Mutations in a minibinder against an Actinomycetota cyclase family protein

The starting design was an 81-residue minibinder that lay with its second helix across a largely loop-built surface of the target, a cyclase family protein from Actinomycetota. Its third helix reached one edge of the same site. All structures and binding outcomes described here came from computational prediction, and none was measured.

Target sequence: MTRVVDLTQPLGPATPGWPGEAPLAATVRWTVAADGAYGRRLDLPEHLGTHFDAPAHFAADGATVEAIAADRLVVPARVIDIAARCADDPDAVLTADDVEAHEAEHGPLPVGAALLARTGWDRHLGDPARYVGDLRFPGFGADAAALAVARGLAGIGIDTLSVDRGTDAAFPVHRTALPAGLWQLEGLVGLDALPPSGTTLVVGVPPVVAASGFPARVLALLPG

Starting binder sequence: MPPSYSDEELEEKLKEELGFGSFEAKRFVDVFESQRRSFGLSNEDAIDVIMEQSKEYLKDYKGISDEEYEEIRERLRRFVR

The predicted pose of the binder on its target:
């Protein structure tokens, strides 16, 4: 029996975002009691919570969210765990050496797969100020991003606010992966439940026309 | 003492000096402020840290020469002094 792990944080007004970004706002339009149905209007940035980054986010001619083929959204996932390193160093990165070590133990990264970095940073989501960490949080190293491109991956993902380490002001990972056509997942949770290999990732991003990204329901399917 | 410039003024200075767009300028200021708070750096030292972190990007994507880089770094240091 397939086991399902939900890798998605709740999305709401308290969801941590980049400093200076307005939080999600909701306006109740109807209630069941008064109107016969419950409904709201939402105002949110495209890059909030557990969310998908399309190539268009950092590439002028890159694909927008609705143009990403569905078979790129259901892919094998590999998980590299650097949480022990990140526990004592908010500026830690996943490196090309970490990828090569993973491949030596678990086989090459499959073409079209996703590479997920587990930093353990989701433990801070109960305190949004700690999760944002004054922009000190782990990320991918630029060398690991280059390797993800070289391996022909569909995308990369992380359990922090950004695939780039918070102090990397030039966004080298975004500028490497997205122009090469990879997608990104940011703000994942629950990566500690996943094995290094054997996961199928399902990226439930709505095909929002012309969008640079959008919140997504991200699920991991594991063998029973 | 409050700084002699606002975040918006520093963003505009970065656009002028480095050819930044609004996204780049804001992110630079965000990280600049983080470095100051996290490490207790002077404004000038925080400029030095962030300029060094960005050096490859500035050369490769903004076309800023080594000579221009040093001149700009000194002007930004004076601006935030």
């Amino acid at each position: 029996m397939t086991r399902v792990v939900d890798l998605t944080q709740p999305l709401g007004p308290a969801t941590p975002g980049w400093p200076g970004e307005a939080p999600l706002a909701a306006t109740v339009r109807w209630t069941v009691a008064a109107d016969g149905a419950y409904g709201r209007r939402l105002d949110l940035p495209e890059h909030l919570g557990t969310h998908f980054d399309a190539p268009a986010h950092f590439a002028a001619d890159g694909a927008t969210v609705e143009a990403i083929a569905a078979d790129r959204l259901v892919v094998p996932a590999r998980v590299i765990d650097i949480a022990a390193r990140c526990a004592d160093d908010p500026d830690a990165v996943l490196t090309a050496d970490d990828v090569e070590a993973h491949e030596a133990e678990h086989g090459p990264l499959p073409v079209g797969a996703a590479l997920l970095a587990r930093t353990g940073w989701d433990r801070h989501l109960g305190d949004p100020a700690r999760y944002v960490g004054d922009l000190r949080f782990p990320g991918f190293g630029a060398d690991a991003a280059a390797l993800a491109v070289a391996r022909g991956l569909a995308g990369i993902g992380i359990d922090t606010l950004s695939v780039d380490r918070g102090t990397d002001a030039a966004f080298p990972v975004h500028r490497t992966a997205l122009p090469a056509g990879l997608w990104q997942l940011e703000g994942l949770v629950g990566l500690d439940a996943l094995p290094p290999s054997g996961t199928t990732l399902v990226v439930g991003v709505p095909p929002v026309v012309a969008a640079s990204g959008f919140p997504a329901r991200v699920l991991a399917l594991l063998p029973g | 003492m409050p700084p002699s410039y606002s975040d918006e003024e520093l963003e505009e200075k970065l656009k002028e000096e480095l050819g930044f767009g609004s996204f780049e300028a804001k992110r630079f200021v965000d990280v600049f402020e983080s470095q100051r708070r996290s490490f207790g750096l002077s404004n000038e030292d925080a400029i030095d840290v962030i300029m060094e972190q960005s050096k490859e990007y500035l050369k490769d994507y903004k076309g800023i020469s080594d000579e221009e880089y040093e001149e700009i770094r000194e002007r930004l240091r004076r601006f935030v002094r």

Near the start of helix 2, the binder's F23 rested against target F58, its E24 formed a salt bridge with target R175, and its K26 donated a hydrogen bond to the backbone of target P19. In the middle, binder R27 lay against the target's W18 and F171, binder D30 hydrogen bonded to that tryptophan and touched target L135, and binder V31 covered target T167 and A169.

Farther along, the binder's S34 and R37 held target D134 through a backbone hydrogen bond and a salt bridge, respectively, while its S38 and F39 leaned on target R136. From helix 3, binder Y57 sat against target A170 and R175 and hydrogen bonded to the arginine. This design was the initial reference, meaning the best design so far, from which each candidate was made and against which it was judged.

The first candidate carried F39R in binder helix 2, and it was predicted to be beneficial. The phenylalanine had rested on target R136, whereas the arginine only grazed it, so no new contact explained the gain. One possibility is that a polar side chain suited this peripheral position better than a hydrophobic ring. F39R entered the reference.

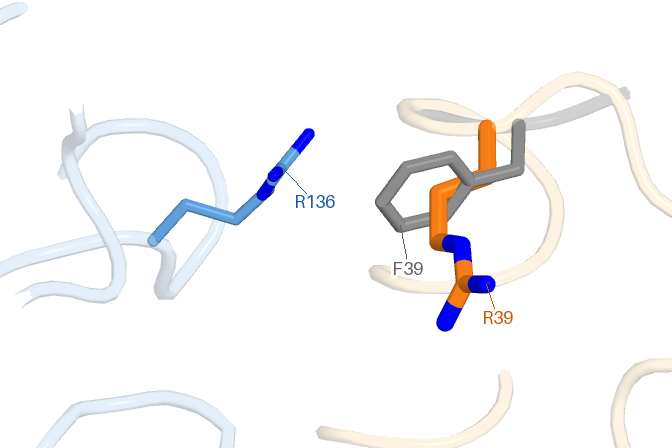
Binder mutation F39R beside target R136, with the old side chain in gray, the new one in orange and the target in blue. Dashes in these pictures mark polar contacts in a single prediction; the text follows the consensus of the predictions, so the two can differ.

K26D, also in helix 2, was predicted to be deleterious. The lysine's hydrogen bond to the backbone of target P19 disappeared, and the aspartate found no lasting partner. Aspartate is shorter and cannot donate a hydrogen bond to a backbone carbonyl, which probably made it a poor match for this loop. The binder kept K26.

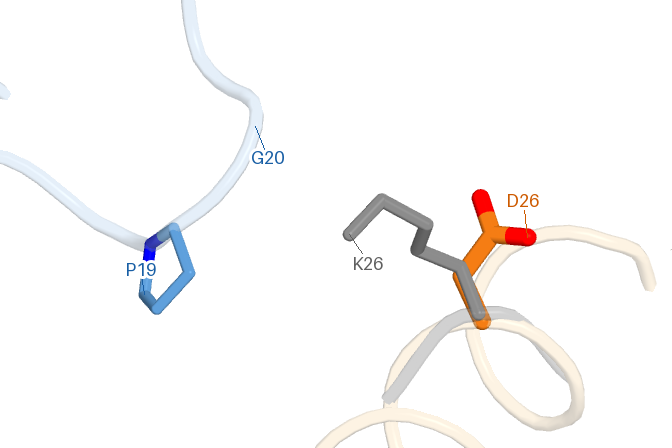
Binder mutation K26D with target P19 and G20.

For F28M in helix 2, the prediction was strongly deleterious. The phenylalanine had made only glancing contact with target A169, yet with methionine the binder could not be placed reliably on the target. So slight a contact did not account for the effect. The rigid ring may instead have supported the binder's own helices in a way that flexible methionine could not. The mutation was dropped.

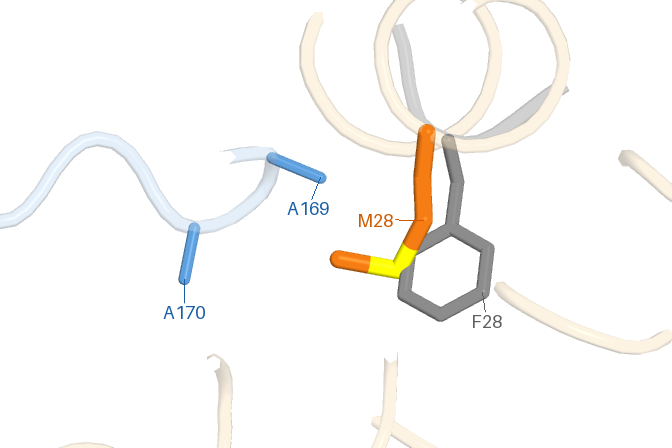
Binder mutation F28M with target A169 and A170.

The next candidate, Y57F in helix 3, was predicted to be beneficial. Removing the hydroxyl ended the hydrogen bond to target R175, but the ring stayed against target A170 and R175. Elsewhere, binder Q35 came into contact with target T167, and binder Y61 with target R175. The hydrogen bond was apparently dispensable, and a less polar ring may have let the helices settle more closely on the surface. The reference now carried F39R+Y57F.

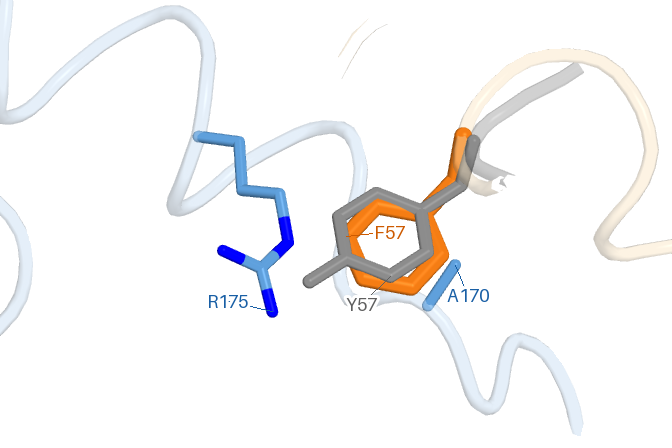
Binder mutation Y57F with target A170 and R175.

F23L+S54T changed helices 2 and 3 together and was predicted to be deleterious. Leucine did not maintain the contact that binder F23 had made with target F58, although threonine met target A170 more fully than serine had. A salt bridge present in the reference, between binder R27 and target E21, was also lost. Giving up the pairing of aromatic rings was a plausible cause, but neither mutation was tried alone. Neither was kept.

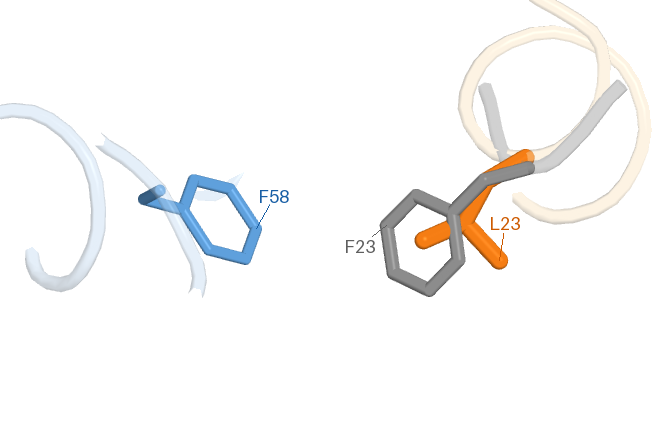
Binder mutation F23L with target F58.

S38L, toward the end of helix 2, was predicted to be strongly deleterious. The serine had sat against target R136, and the leucine candidate gave no dependable binding arrangement from which to read new contacts. A bulky hydrophobic group may have been hard to accommodate beside that charged loop. The reference retained S38.

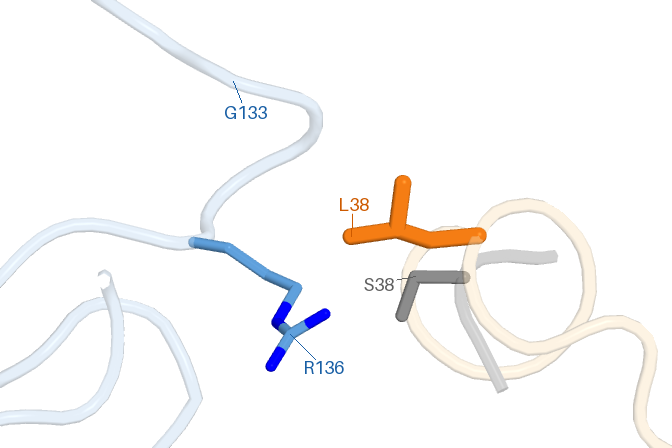
Binder mutation S38L with target G133 and R136.

The helix 2 pair R27K+E33K had a deleterious predicted effect. Lysine at binder position 27 still lay against target W18 and F171 but lacked the salt bridge to target E21. Binder position 33 had no persistent contact with the target before or after. In addition, binder Q35 left target T167, and binder R39 came close to the like charge of target R136. Repulsion or the missing salt bridge could have contributed, though this candidate could not separate the mutations. The reference was unchanged.

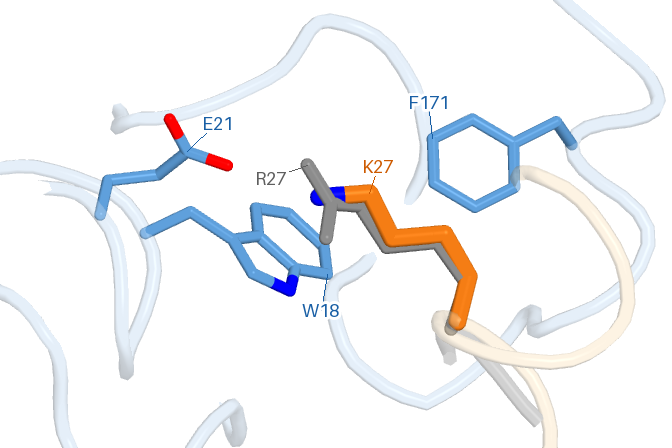
Binder mutation R27K with target W18, E21 and F171.

F57V+Y61F, about a turn apart on helix 3, was predicted to be beneficial. Valine kept the contact with target A170 and met target P172 in place of R175, while binder F61 lay against target R175 as the tyrosine had. Binder L58 also reached target A170, although binder K26 lost its hydrogen bond to the backbone of target P19. A compact hydrophobic side chain plausibly suited the alanine and proline surface and let helix 3 draw closer, but the gain belonged to the pair. Both mutations were carried forward alongside F39R.

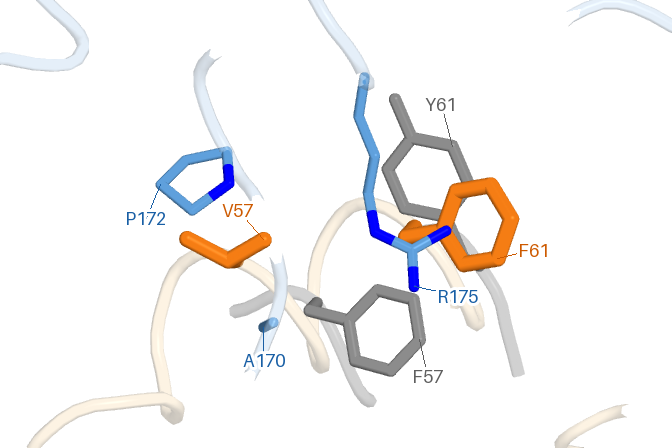
Binder mutations F57V+Y61F with target A170, P172 and R175.

R27K was then made alone and was predicted to be neutral. As before, lysine preserved the contacts with target W18 and F171 and gave up the salt bridge to target E21. This suggested that a long, positively charged side chain beside the aromatic rings was sufficient. It also cast suspicion on E33K in the earlier pair, although the reference had changed in between. With no gain predicted, the binder kept R27.

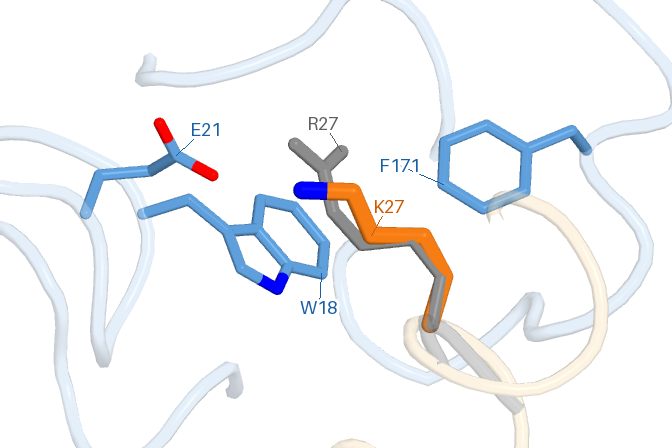
Binder mutation R27K shown among target W18, E21 and F171.

V57F returned phenylalanine to this helix 3 position and was predicted to be strongly deleterious. The ring touched target A170 and R175 again, contact with target P172 ended, and binder L58 came away from target A170. Binder K26 regained its bond to the backbone of target P19 and binder S38 met target R136, but these did not compensate. The single change showed that valine was favored when binder F61 was present, probably because the larger ring kept the neighboring leucine off the surface. V57 stayed in the reference.

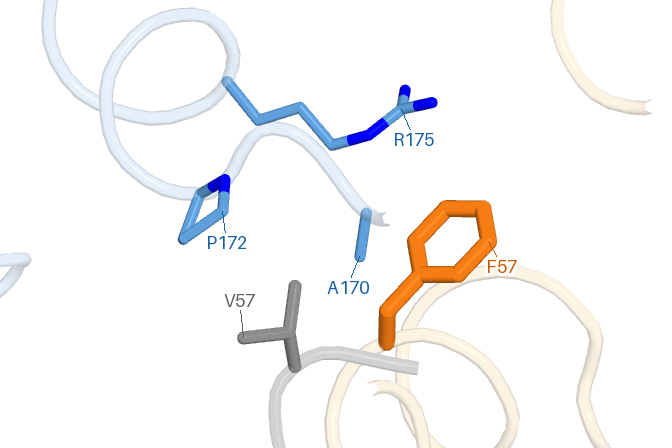
Binder mutation V57F with target A170, P172 and R175.

Back on helix 2, F28A drew a strongly deleterious prediction. In this reference binder F28 rested on target A169, which alanine scarcely reached. Binder D30 lost its hydrogen bond to target W18, binder Q35 left target T167, and binder I50 left target A169. New contacts joined binder F20 to target A170 and binder R39 to target R136, and binder Q53 hydrogen bonded to target R165. Such scattered changes suggested that removing the ring had altered how the binder was seated. The candidate was set aside.

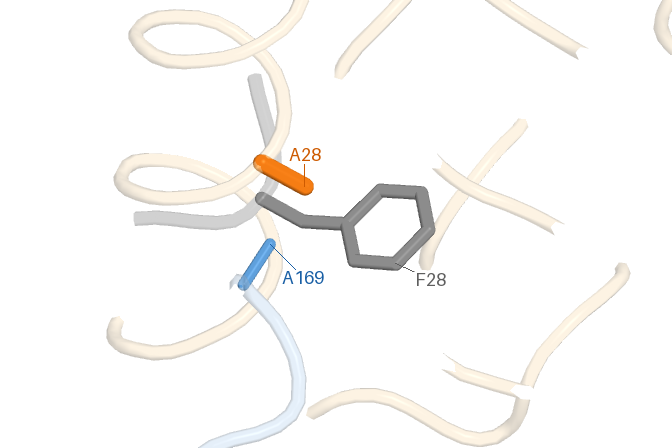
Binder mutation F28A with target A169.

F28Y, at the same position, was predicted to be strongly deleterious as well. Tyrosine maintained the contact with target A169, but the binder's I50 and L58 parted from target A169 and A170, respectively. The added hydroxyl may have disturbed the fit between helices 2 and 3. Together with methionine and alanine, this pointed to a need for both the shape and the nonpolar character of phenylalanine, which was retained.

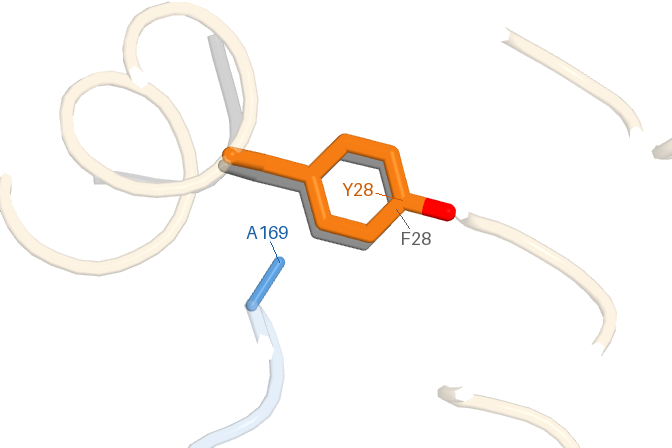
Binder mutation F28Y with target A169.

The candidate with E24Y, early in helix 2, was predicted to be deleterious. It traded the salt bridge to target R175 for ring contacts with target A170 and F171. Hydrogen bonds appeared from binder S38 to target D134 and from binder Q53 to the backbone of target T167 and A169. Meanwhile, the binder's D30, Q35 and I50 lost their respective contacts with target W18, T167 and A169. The new interactions apparently did not repay the loss of the charge pair and the shift around it. The binder kept E24.

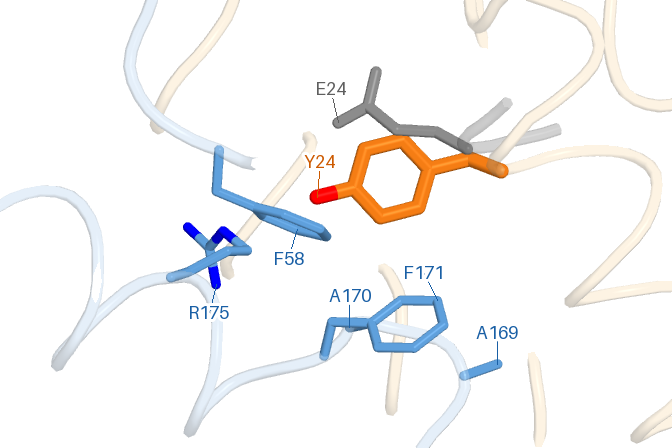
Binder mutation E24Y with target F58, A169, A170, F171 and R175.

In the middle of helix 2, D30L+V31K was predicted to be strongly deleterious. Leucine replaced the hydrogen bond to target W18 with nonpolar contacts to target P19 and L135. Where valine had covered target T167 and A169, lysine ran along target W18, G166 and A169 and hydrogen bonded to the backbone of target D168. Partly burying a long, charged side chain in the space of a valine could have been costly, though the mutations were not separated. Both were discarded.

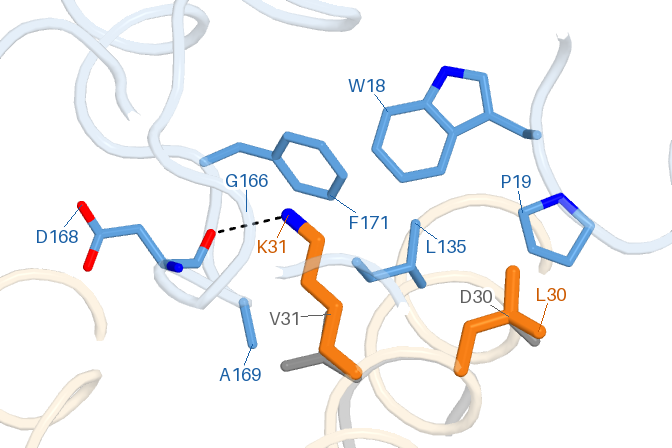
Binder mutations D30L+V31K with target W18, P19, L135, G166, D168, A169 and F171.

For D30Q+R39Q, both in helix 2, the predicted effect was neutral. Glutamine at binder position 30 hydrogen bonded to the backbone of target P19 instead of to target W18. Neither arginine nor glutamine at binder position 39 engaged the target consistently. Unless opposing effects cancelled, both positions tolerated another polar residue, which fitted the idea that F39R had helped by removing a hydrophobic ring. The reference stayed as it was.

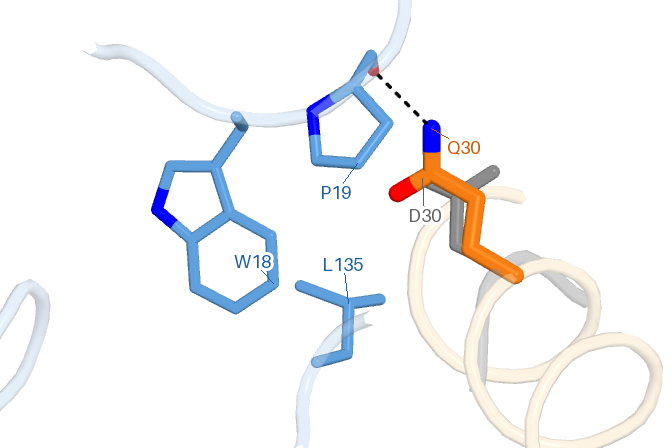
Binder mutation D30Q with target W18, P19 and L135.

The best design overall was therefore the starting binder with F39R+Y57V+Y61F. It was predicted to be far better than the start, and its interface was modelled with confidence.

Final binder sequence: MPPSYSDEELEEKLKEELGFGSFEAKRFVDVFESQRRSRGLSNEDAIDVIMEQSKEVLKDFKGISDEEYEEIRERLRRFVR

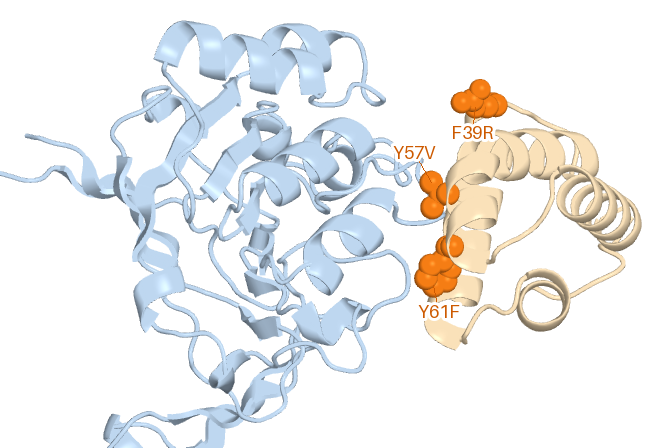
The whole final complex, with the target in pale blue, the binder in pale orange and the side chains that differ from the start as orange spheres.

Overall, the predictions favored a binder that covered the target's stretch from T167 to P172 with closely fitting, mostly nonpolar side chains. The binder's F28, V31 and I50 gathered around target A169, its V57 and L58 met target A170, and its Q35 lay against target T167. The clearest preferences were for phenylalanine at binder position 28 and for compact valine at position 57, with binder F61 beside target R175.

Around that center, the favored design placed an aromatic ring at binder position 23 against target F58, an acid at position 24 opposite target R175, and a long cationic side chain at position 27 against target W18 and F171. A polar hydrogen-bonding residue appeared to suit binder position 30, a small one position 38, and a polar one position 39. The binder's S34 and R37 held target D134 in both the starting and final designs but were never varied.

The predictions argued against methionine, alanine or tyrosine at binder position 28, a ring at 57 alongside F61, leucine at 38, aspartate at 26 and tyrosine at 24. They also disfavored F23L+S54T, R27K+E33K and D30L+V31K, each as a pair. Several of these candidates made new hydrogen bonds and still fell behind, so the modelled preference appeared to be for side chains that let both helices sit together over target A169 and A170.